Q: The target is the GspL/Epsl periplasmic domain-containing protein from Enterobacteriaceae: YNEAVPLLYHLQTLLLEHPELQLMEANYSQKQKSLTLKMSAKSEANIDRFCELTQSWLPMEKTEKDPVSGVWTVRNSGK

The starting binder is a nanobody, numbered sequentially: QVQLQESGGGLVQAGGSLRLSCAAAGRTGIVLVMGWFRQAPGKEREFVGTMLWGIGRTYYADSVKGRFIISRDNAKNTVYLQMNSLKPEDTAVYYCAAGFNNSRDESAFAYWGQGTQVTVSS

A model of the two together, with the target as the first chain:
């Protein structure tokens, strides 16, 4: 949990700096030690940039886009 | 999935104080913003204030700024609304809300409590 506080601070700071990104859902699985984010953006490039900006403190990978909603799933496996 | 439960509402005299609590529970869901909205009879629900959970910064509606204070207890996943110098126009159902994006717009909040009544008598 001590590690979680710095993560939330960094994530929220980044989202404030990038209003083209909207976080729609966030889930953390203690069992799998993974963080999953559902995000909308004006373009896929915005999601790719998000993943680049998080690499230094939380490696995130774009995993899928919901074909109905257009929302991207971005995941860190926690390893 | 986050479940919110408000408590602390009641009847109070004008000029008095009241503290509302909102406890957040959930197995896997995370939120980044928690806040308070209120709805007076016959009016639309309006923004009261929010706290950015990661950063700890607070924002308030002009009508309550300086009188209402949002605080948190991280260990209990609880946010508080301390309401001071209460006025009859503060009478409303107060709702706890939670979401992910910094916004004053209620549509940006994914999770809502059931509401707690605050009545300020003159």
């Amino acid at each position: 949990y001590n590690e979680a506080v710095p993560l939330l601070y960094h994530l929220q700071t980044l989202l404030l700096e990038h209003p083209e990104l909207q976080l729609m859902e966030a889930n953390y699985s203690q069992k799998q030690k993974s963080l999953t984010l559902k995000m909308s953006a004006k373009s896929e490039a915005n999601i790719d940039r998000f993943c680049e900006l998080t690499q230094s403190w939380l490696p995130m990978e774009k995993t899928e886009k919901d074909p109905v909603s257009g929302v991207w799933t971005v995941r860190n496996s926690g390893k | 999935q986050v479940q919110l439960q408000e408590s602390g509402g009641g009847l109070v005299q004008a000029g008095g104080s009241l503290r509302l609590s909102c406890a957040a529970a959930g197995r896997t869901g995370i939120v980044l913003v928690m806040g308070w909205f209120r709805q007076a009879p016959g009016k639309e629900r309006e923004f009261v204030g929010t706290m950015l959970w990661g950063i700890g910064r607070t924002y308030y509606a002009d009508s309550v700024k300086g009188r209402f204070i949002i605080s948190r207890d991280n260990a209990k996943n609880t946010v508080y609304l301390q309401m001071n110098s209460l006025k009859p126009e503060d009478t409303a159902v107060y709702y706890c809300a939670a979401g992910f994006n910094n916004s004053r717009d209620e549509s940006a909040f994914a999770y809502w409590g059931q509401g707690t009544q605050v009545t300020v008598s003159s």

A: All structures and outcomes here are computed predictions about the interface, not measurements.

Q: Would Thr28Ile+Phe100Ala change how the nanobody binds?

A: Yes, predicted binding is far weaker. Originally, Thr28 in the binder's CDR1 hydrogen-bonds to target Asn27, and Phe100 in CDR3 lies along target strand residues Leu23 to Ala26. The mutant has no reliable placement. Losing the hydroxyl, the ring or both could be responsible.

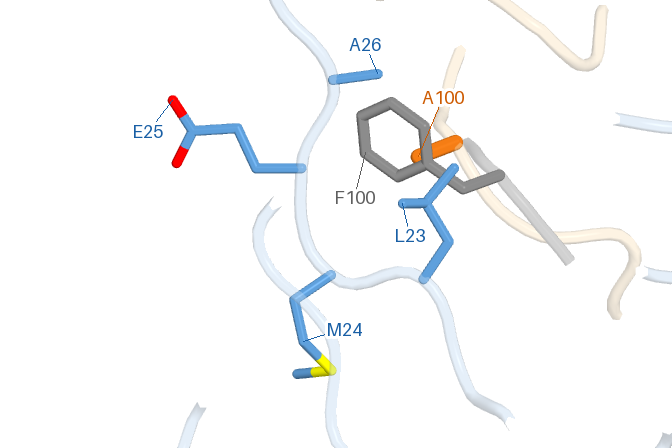
Phe100Ala beside target Leu23 to Ala26, with the old side chain gray, the new one orange and target residues blue. Each close-up shows one of several predicted models, with close polar atoms joined by dashes; a bond that most other predictions lack is treated as absent in the text.

Q: Give me a call on Leu52Met+Asn101Phe: keep, cut or indifferent?

A: Cut; predicted binding worsens greatly, and the pose is uncertain. Leu52 in CDR2 normally rests against Gln12 and Leu16 of the target helix, while Asn101 hydrogen-bonds to target Gln22 and the Leu23 backbone. Phenylalanine's ring cannot make those bonds, though methionine may share the blame.

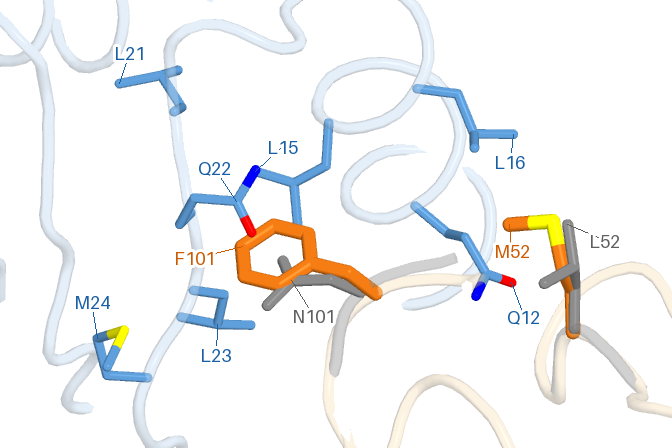
Leu52Met+Asn101Phe, overlaid on the earlier pose, near target Gln12, Leu16, Gln22 and Leu23.

Q: Where does Ile30Ser stand against the best design so far?

A: Behind it in predicted binding. Ile30 nestles among target Leu8, Ala26 and Tyr28, and its backbone bonds with Ala26. The mutant's placement is doubtful, but a small, polar serine probably leaves that hydrophobic patch poorly covered.

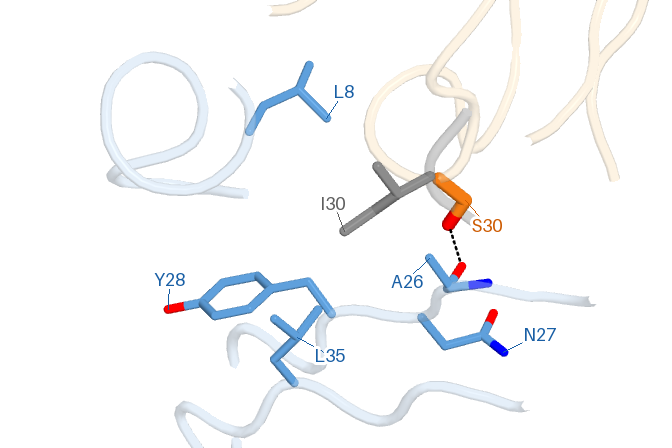
Ile30Ser near target Leu8, Ala26 and Tyr28.

Q: Would Leu32Val+Ile55Val bind any differently?

A: Yes, more weakly in the prediction, with no dependable pose. Binder Leu32 reaches target Leu8, Leu11 and Leu23, and binder Ile55 meets target Tyr9 and Gln12. Each replacement removes a carbon and may loosen the fit, but their effects cannot be separated here.

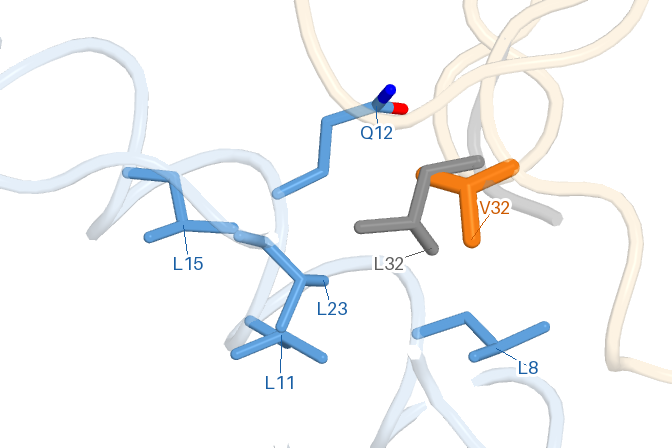
Leu32Val, overlaid on the earlier pose, near target Leu8, Leu11 and Leu23.

Q: Keep or cut Phe100Pro?

A: Cut; computed binding worsens. Proline lacks the broad ring that covers target Leu23 to Ala26, and it constrains the loop's backbone. Either could matter, since the mutant's position on the target is unresolved.

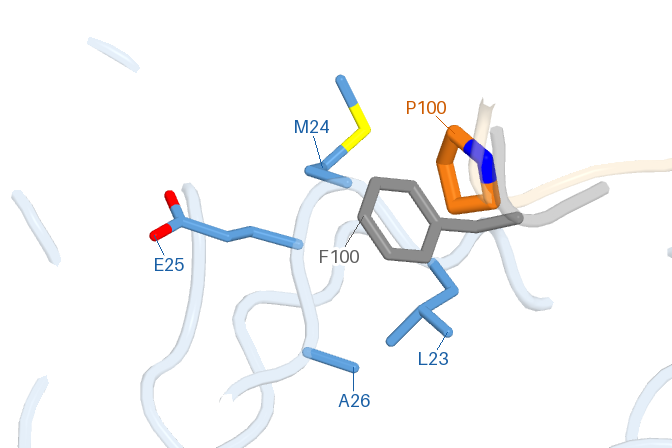
Phe100Pro beside target Leu23, Met24, Glu25 and Ala26.

Q: Where does Ile30Phe+Leu52His stand?

A: Far behind the starting design in predicted binding, and without a trustworthy pose. Phenylalanine may crowd the space Ile30 fills by target Leu8 and Tyr28, while histidine may be too polar for Leu52's place against target Leu16.

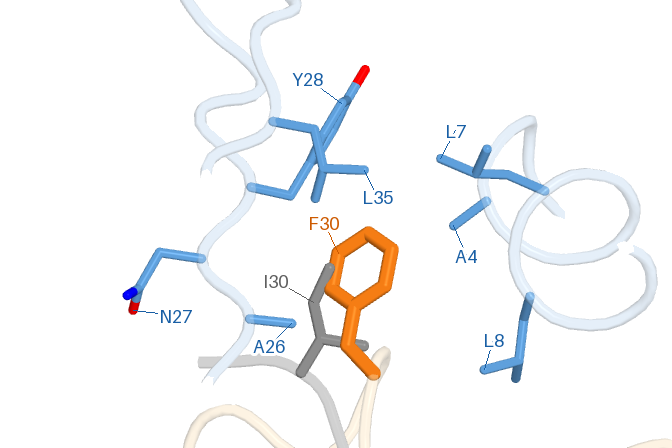
Ile30Phe near target Leu8, Ala26 and Tyr28.

Q: Would Leu52Ser+Gly54Ala alter binding?

A: Yes, it is expected to weaken, and the docking is uncertain. Serine gives up the hydrophobic reach Leu52 has toward target Leu16. Alanine adds a methyl where the binder's Gly54 backbone hydrogen-bonds to target Gln12, possibly hindering a close approach.

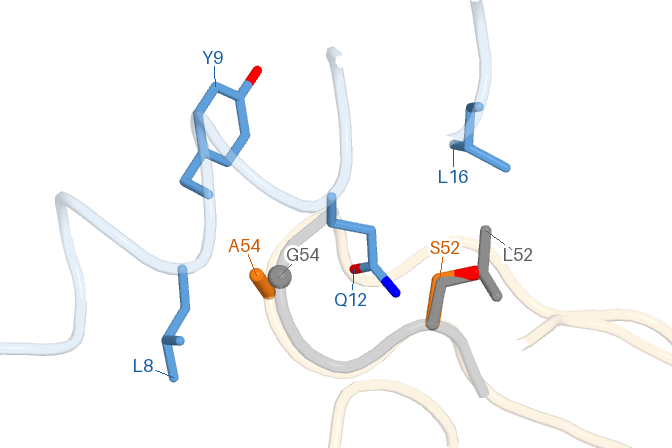
Leu52Ser+Gly54Ala near target Leu8, Tyr9, Gln12 and Leu16.

Q: What is the call on Thr28Glu?

A: Keep; predicted binding improves, making this the best design so far. Glu28 loses threonine's hydrogen bond to target Asn27, retains the backbone pairing with target Tyr28, and now leans against target Tyr28 and Ser29. The longer side chain's added contact seems to outweigh the lost bond.

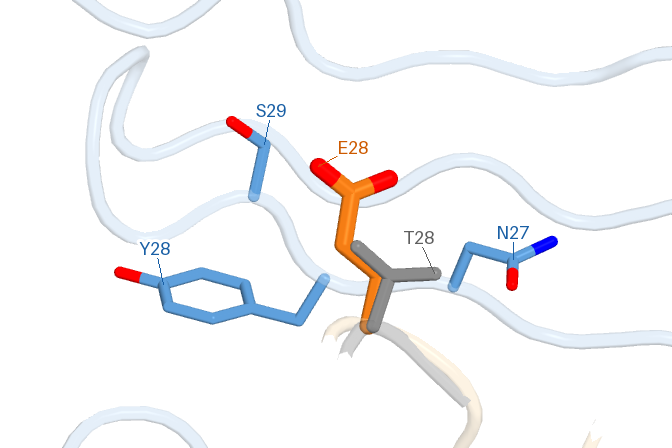
Thr28Glu beside target Asn27, Tyr28 and Ser29.

Q: Where does Gly29Thr+Ile55Val stand against that design?

A: Ahead in predicted binding, so both replacements join Glu28. Binder Gly29 only grazes the target, whereas Thr29 hydrogen-bonds to target Asn27. Val55 preserves isoleucine's contacts with target Tyr9 and Gln12. Elsewhere, binder Asn101 gains packing against target Leu23, while some packing against target Ser29 and Gln12 disappears. The new bond is a plausible cause, though neither replacement is tested alone.

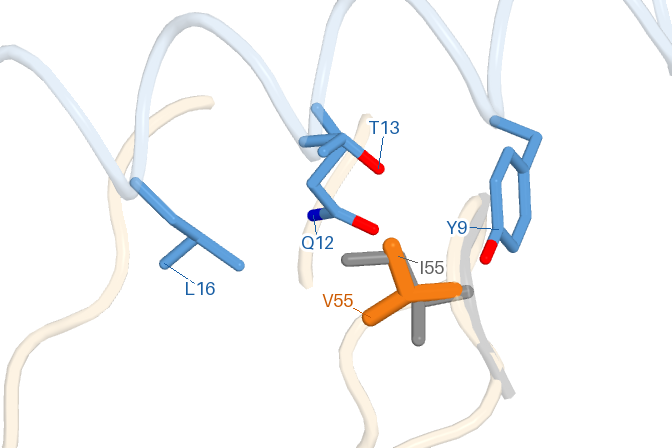
Ile55Val near target Tyr9, Gln12, Thr13 and Leu16.

Q: Would Gly54Ser bind differently from the best design so far?

A: Yes, far more weakly by prediction. Ser54 retains the backbone bond to target Gln12 and adds contact with target Leu8 and Gln12, so the contacts do not explain the drop. Perhaps the loop needs a backbone shape that glycine adopts most easily, or has little room against the helix.

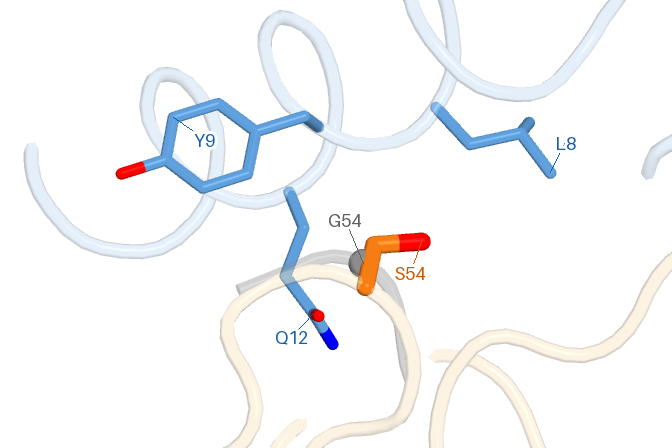
Gly54Ser near target Leu8, Tyr9 and Gln12.

Q: Is Phe100His one to keep or cut?

A: Cut; modelled binding worsens. His100 still touches target Leu23 and Glu25 but lets go of Met24 and Ala26. Binder Asn101 and Asn102 also lose packing against target Leu23 and Leu16, respectively. A smaller, more polar ring apparently seats CDR3 less well.

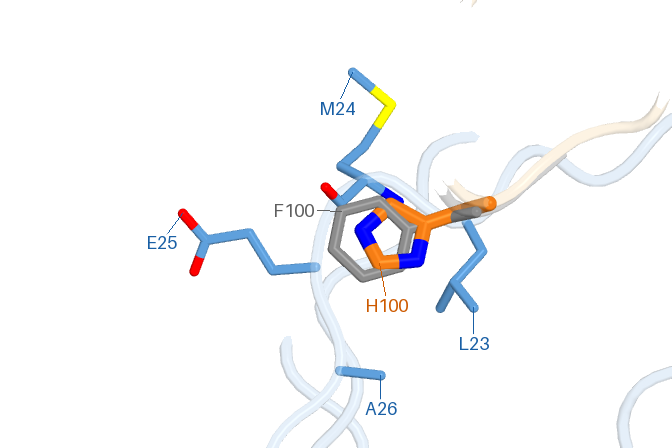
Phe100His beside target Leu23, Met24, Glu25 and Ala26.

Q: How does Thr29Val+Val55Tyr compare with the best design so far?

A: It falls far behind in predicted binding, with no credible placement. Valine resembles Thr29 in shape but lacks the hydroxyl to bond with target Asn27. Tyrosine may also be too bulky for Val55's spot beside target Tyr9 and Gln12.

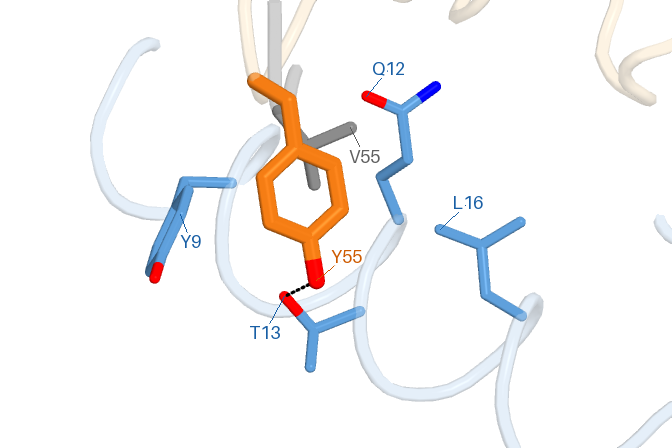
Val55Tyr near target Tyr9, Gln12, Thr13 and Leu16.

Q: Would Trp53Leu+Asn102Lys make a difference?

A: Yes, predicted binding is stronger, and both replacements carry forward. Binder Trp53 merely brushes target Tyr1 and Gln12, and Leu53 just skims Gln12. Lys102 rests against target Leu16, as asparagine does. These contacts leave the gain unexplained, although lysine's long carbon chain might suit a leucine neighbor.

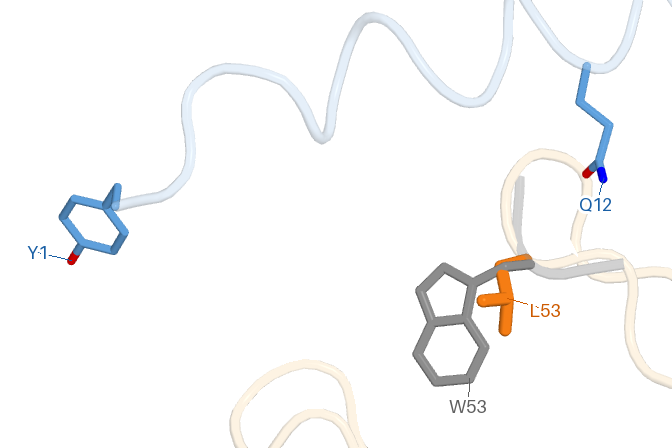
Trp53Leu near target Tyr1 and Gln12.

Q: What is your call on Leu52Phe+Gly54Pro?

A: Cut; computed binding worsens sharply, and the pose cannot be trusted. Proline restricts the backbone where Gly54 bonds to target Gln12, and has no amide hydrogen to donate. Phenylalanine may additionally overfill Leu52's place against target Leu16.

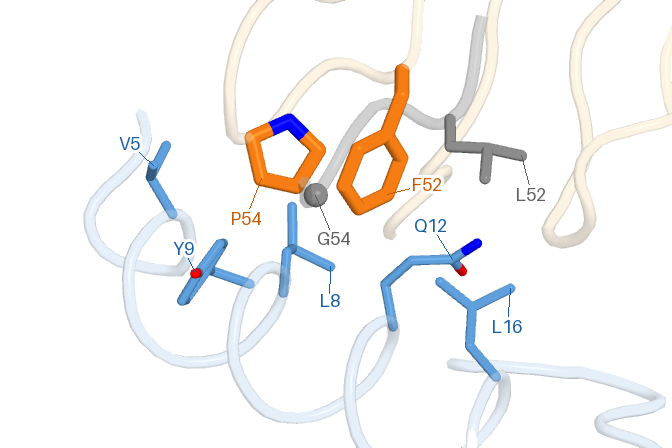
Leu52Phe+Gly54Pro near target Leu8, Tyr9, Gln12 and Leu16.

Q: Where does Leu53Asn+Gly54Asp stand?

A: Behind the best design so far in predicted binding. Asn53 stays as peripheral as leucine. Asp54 retains the backbone bond to target Gln12 and presses on target Leu8 and Gln12, while binder Leu32 loses Leu8. A charged group may be intruding on hydrophobic packing, though asparagine's share is unknown.

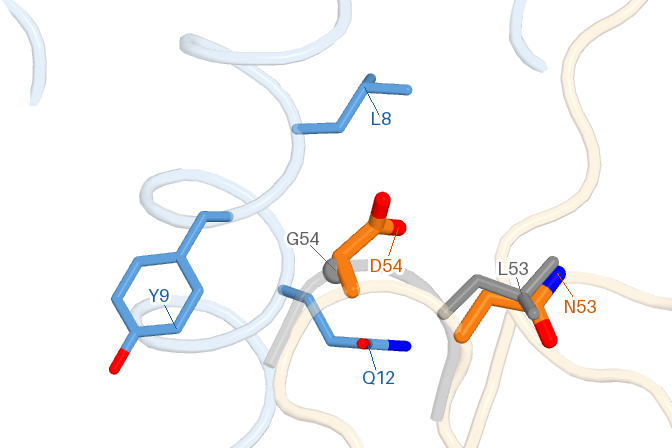
Leu53Asn+Gly54Asp near target Leu8, Tyr9 and Gln12.

Q: Would Glu28Pro+Gly54Arg change binding?

A: Yes, it is predicted to weaken. Pro28 loses the backbone pairing with target Tyr28 and makes only glancing contact there. Arg54 retains the bond to target Gln12 and spreads over Leu8, Tyr9 and Gln12, but binder Leu32 loses target Leu23. The broken pairing and the bulk at binder position 54 could both contribute.

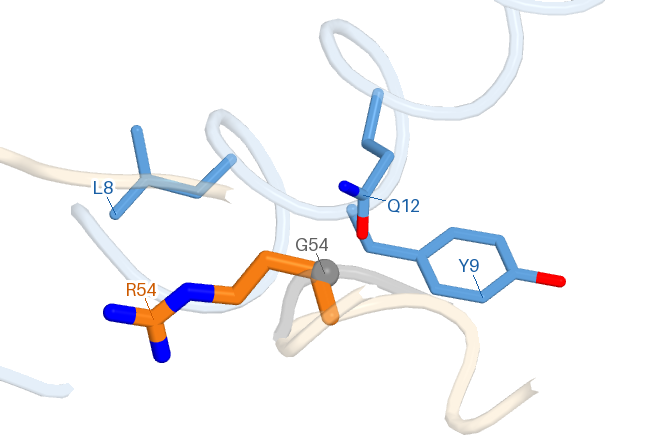
Gly54Arg near target Leu8, Tyr9 and Gln12.

Q: Keep or cut Val55Ser+Phe100Val?

A: Cut; predicted binding is much worse. Val55 at this stage touches target Tyr9, Gln12 and Leu16, with a backbone bond to Gln12; Ser55 retains only the Tyr9 contact. Val100 reaches only Leu23 on the target strand. Binder Ile30 and Leu32 lose some packing too, and Leu52 shifts from target Leu16 to Gln12. Shrinking both side chains seems to loosen the whole interface.

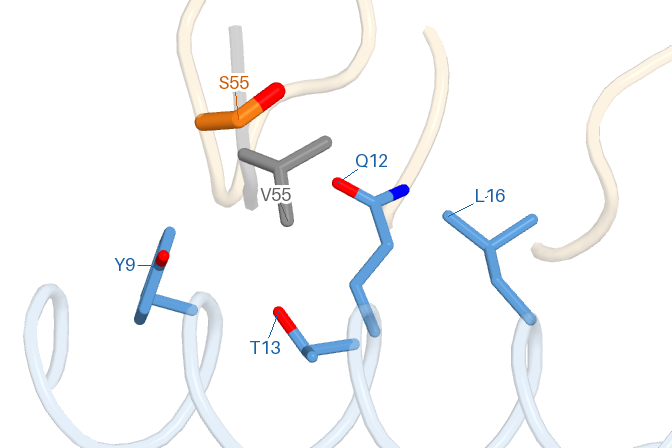
Val55Ser near target Tyr9, Gln12, Thr13 and Leu16.

Q: Where does Ile30Val+Leu32Tyr stand?

A: Far behind the best design so far, by prediction. Val30 holds on to target Ala26 but loses Leu8 and Tyr28. Tyr32 retains leucine's contacts and adds target Leu15, while binder Val55 gains target Thr13 and Asn101 loses packing against target Gln22. Valine may underfill its site, or tyrosine may fit awkwardly among the target's leucines.

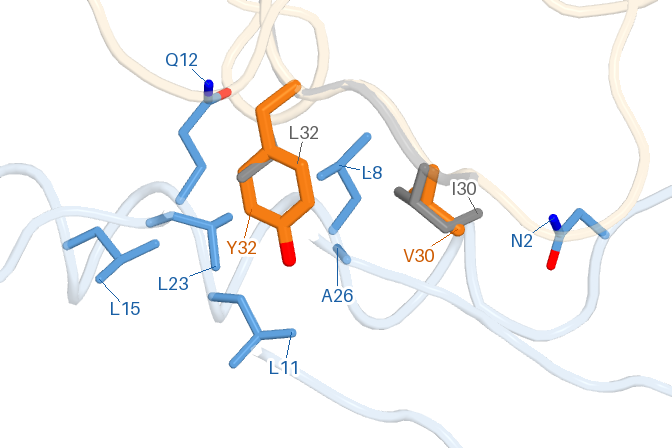
Ile30Val+Leu32Tyr near target Leu8, Leu11, Leu15, Leu23 and Ala26.

Q: Would Leu32Ala+Phe100Tyr bind any differently?

A: Yes, more weakly in the model. Ala32 retains the backbone bond to target Gln12 but no longer reaches Leu8, Leu11 or Leu23, whereas Tyr100 preserves phenylalanine's contacts. Binder Ile30 also loses target Leu8, and Asn101 loses packing against target Leu23. The gap left by alanine is the likelier cause, though tyrosine is not tested alone.

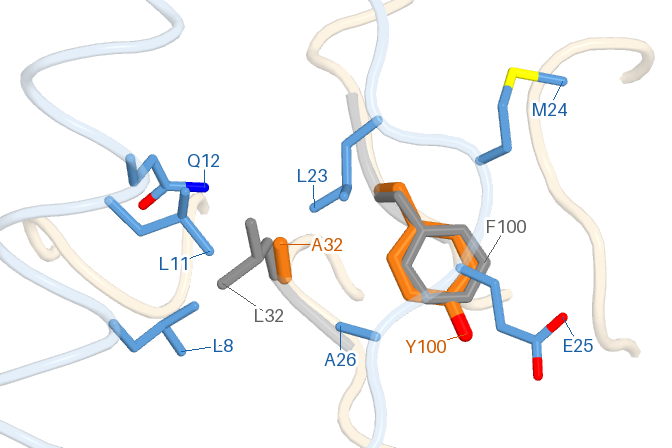
Leu32Ala+Phe100Tyr near target Leu8, Leu11 and Leu23 to Ala26.

Q: Which design is best overall?

A: The one carrying Thr28Glu+Gly29Thr+Trp53Leu+Ile55Val+Asn102Lys. It is predicted to bind far better than the start, with a confidently modelled interface.

Its sequence is: QVQLQESGGGLVQAGGSLRLSCAAAGRETIVLVMGWFRQAPGKEREFVGTMLLGVGRTYYADSVKGRFIISRDNAKNTVYLQMNSLKPEDTAVYYCAAGFNKSRDESAFAYWGQGTQVTVSS

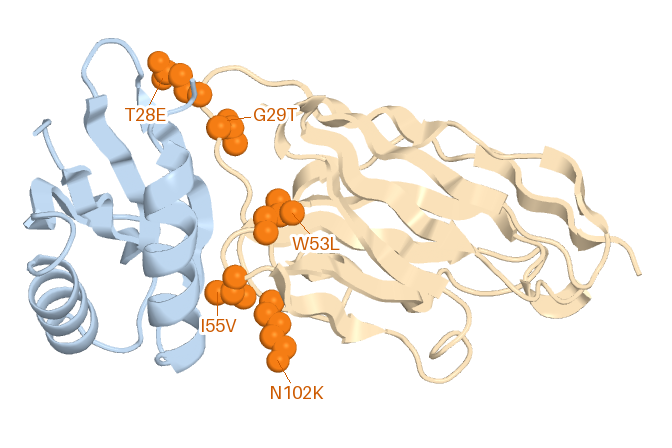
The final complex, with the target pale blue, the binder pale orange and side chains that differ from the start as orange spheres.

Q: What does this target want from a binder?

A: The predictions favor well-fitted hydrophobic side chains across its helix and neighboring strand. That means binder Ile30 against target Leu8, Ala26 and Tyr28; Leu32 among target Leu8, Leu11 and Leu23; and a large aromatic ring, Phe100, along target Leu23 to Ala26. Binder Leu52 and a compact, branched residue such as Val55 cover the helix near target Leu16.

They also favor hydrogen bonds around that core. Binder Glu28 and Ile30 pair their backbones with the target strand, Thr29 bonds to target Asn27, and Asn101 bonds to target Gln22 and Leu23. The backbones of binder residues 32, 54 and 55 engage target Gln12. Binder Leu53 and Lys102 are favored as a pair, for unclear reasons.

The predictions argue against shrinking the core side chains, making them polar, putting rings at binder positions 30, 32, 52, 55 or 101, and introducing proline, though much of that evidence comes from paired replacements. They favor leaving binder Gly54 alone, since every mutant with a side chain there fares worse, even when it touches more of the target.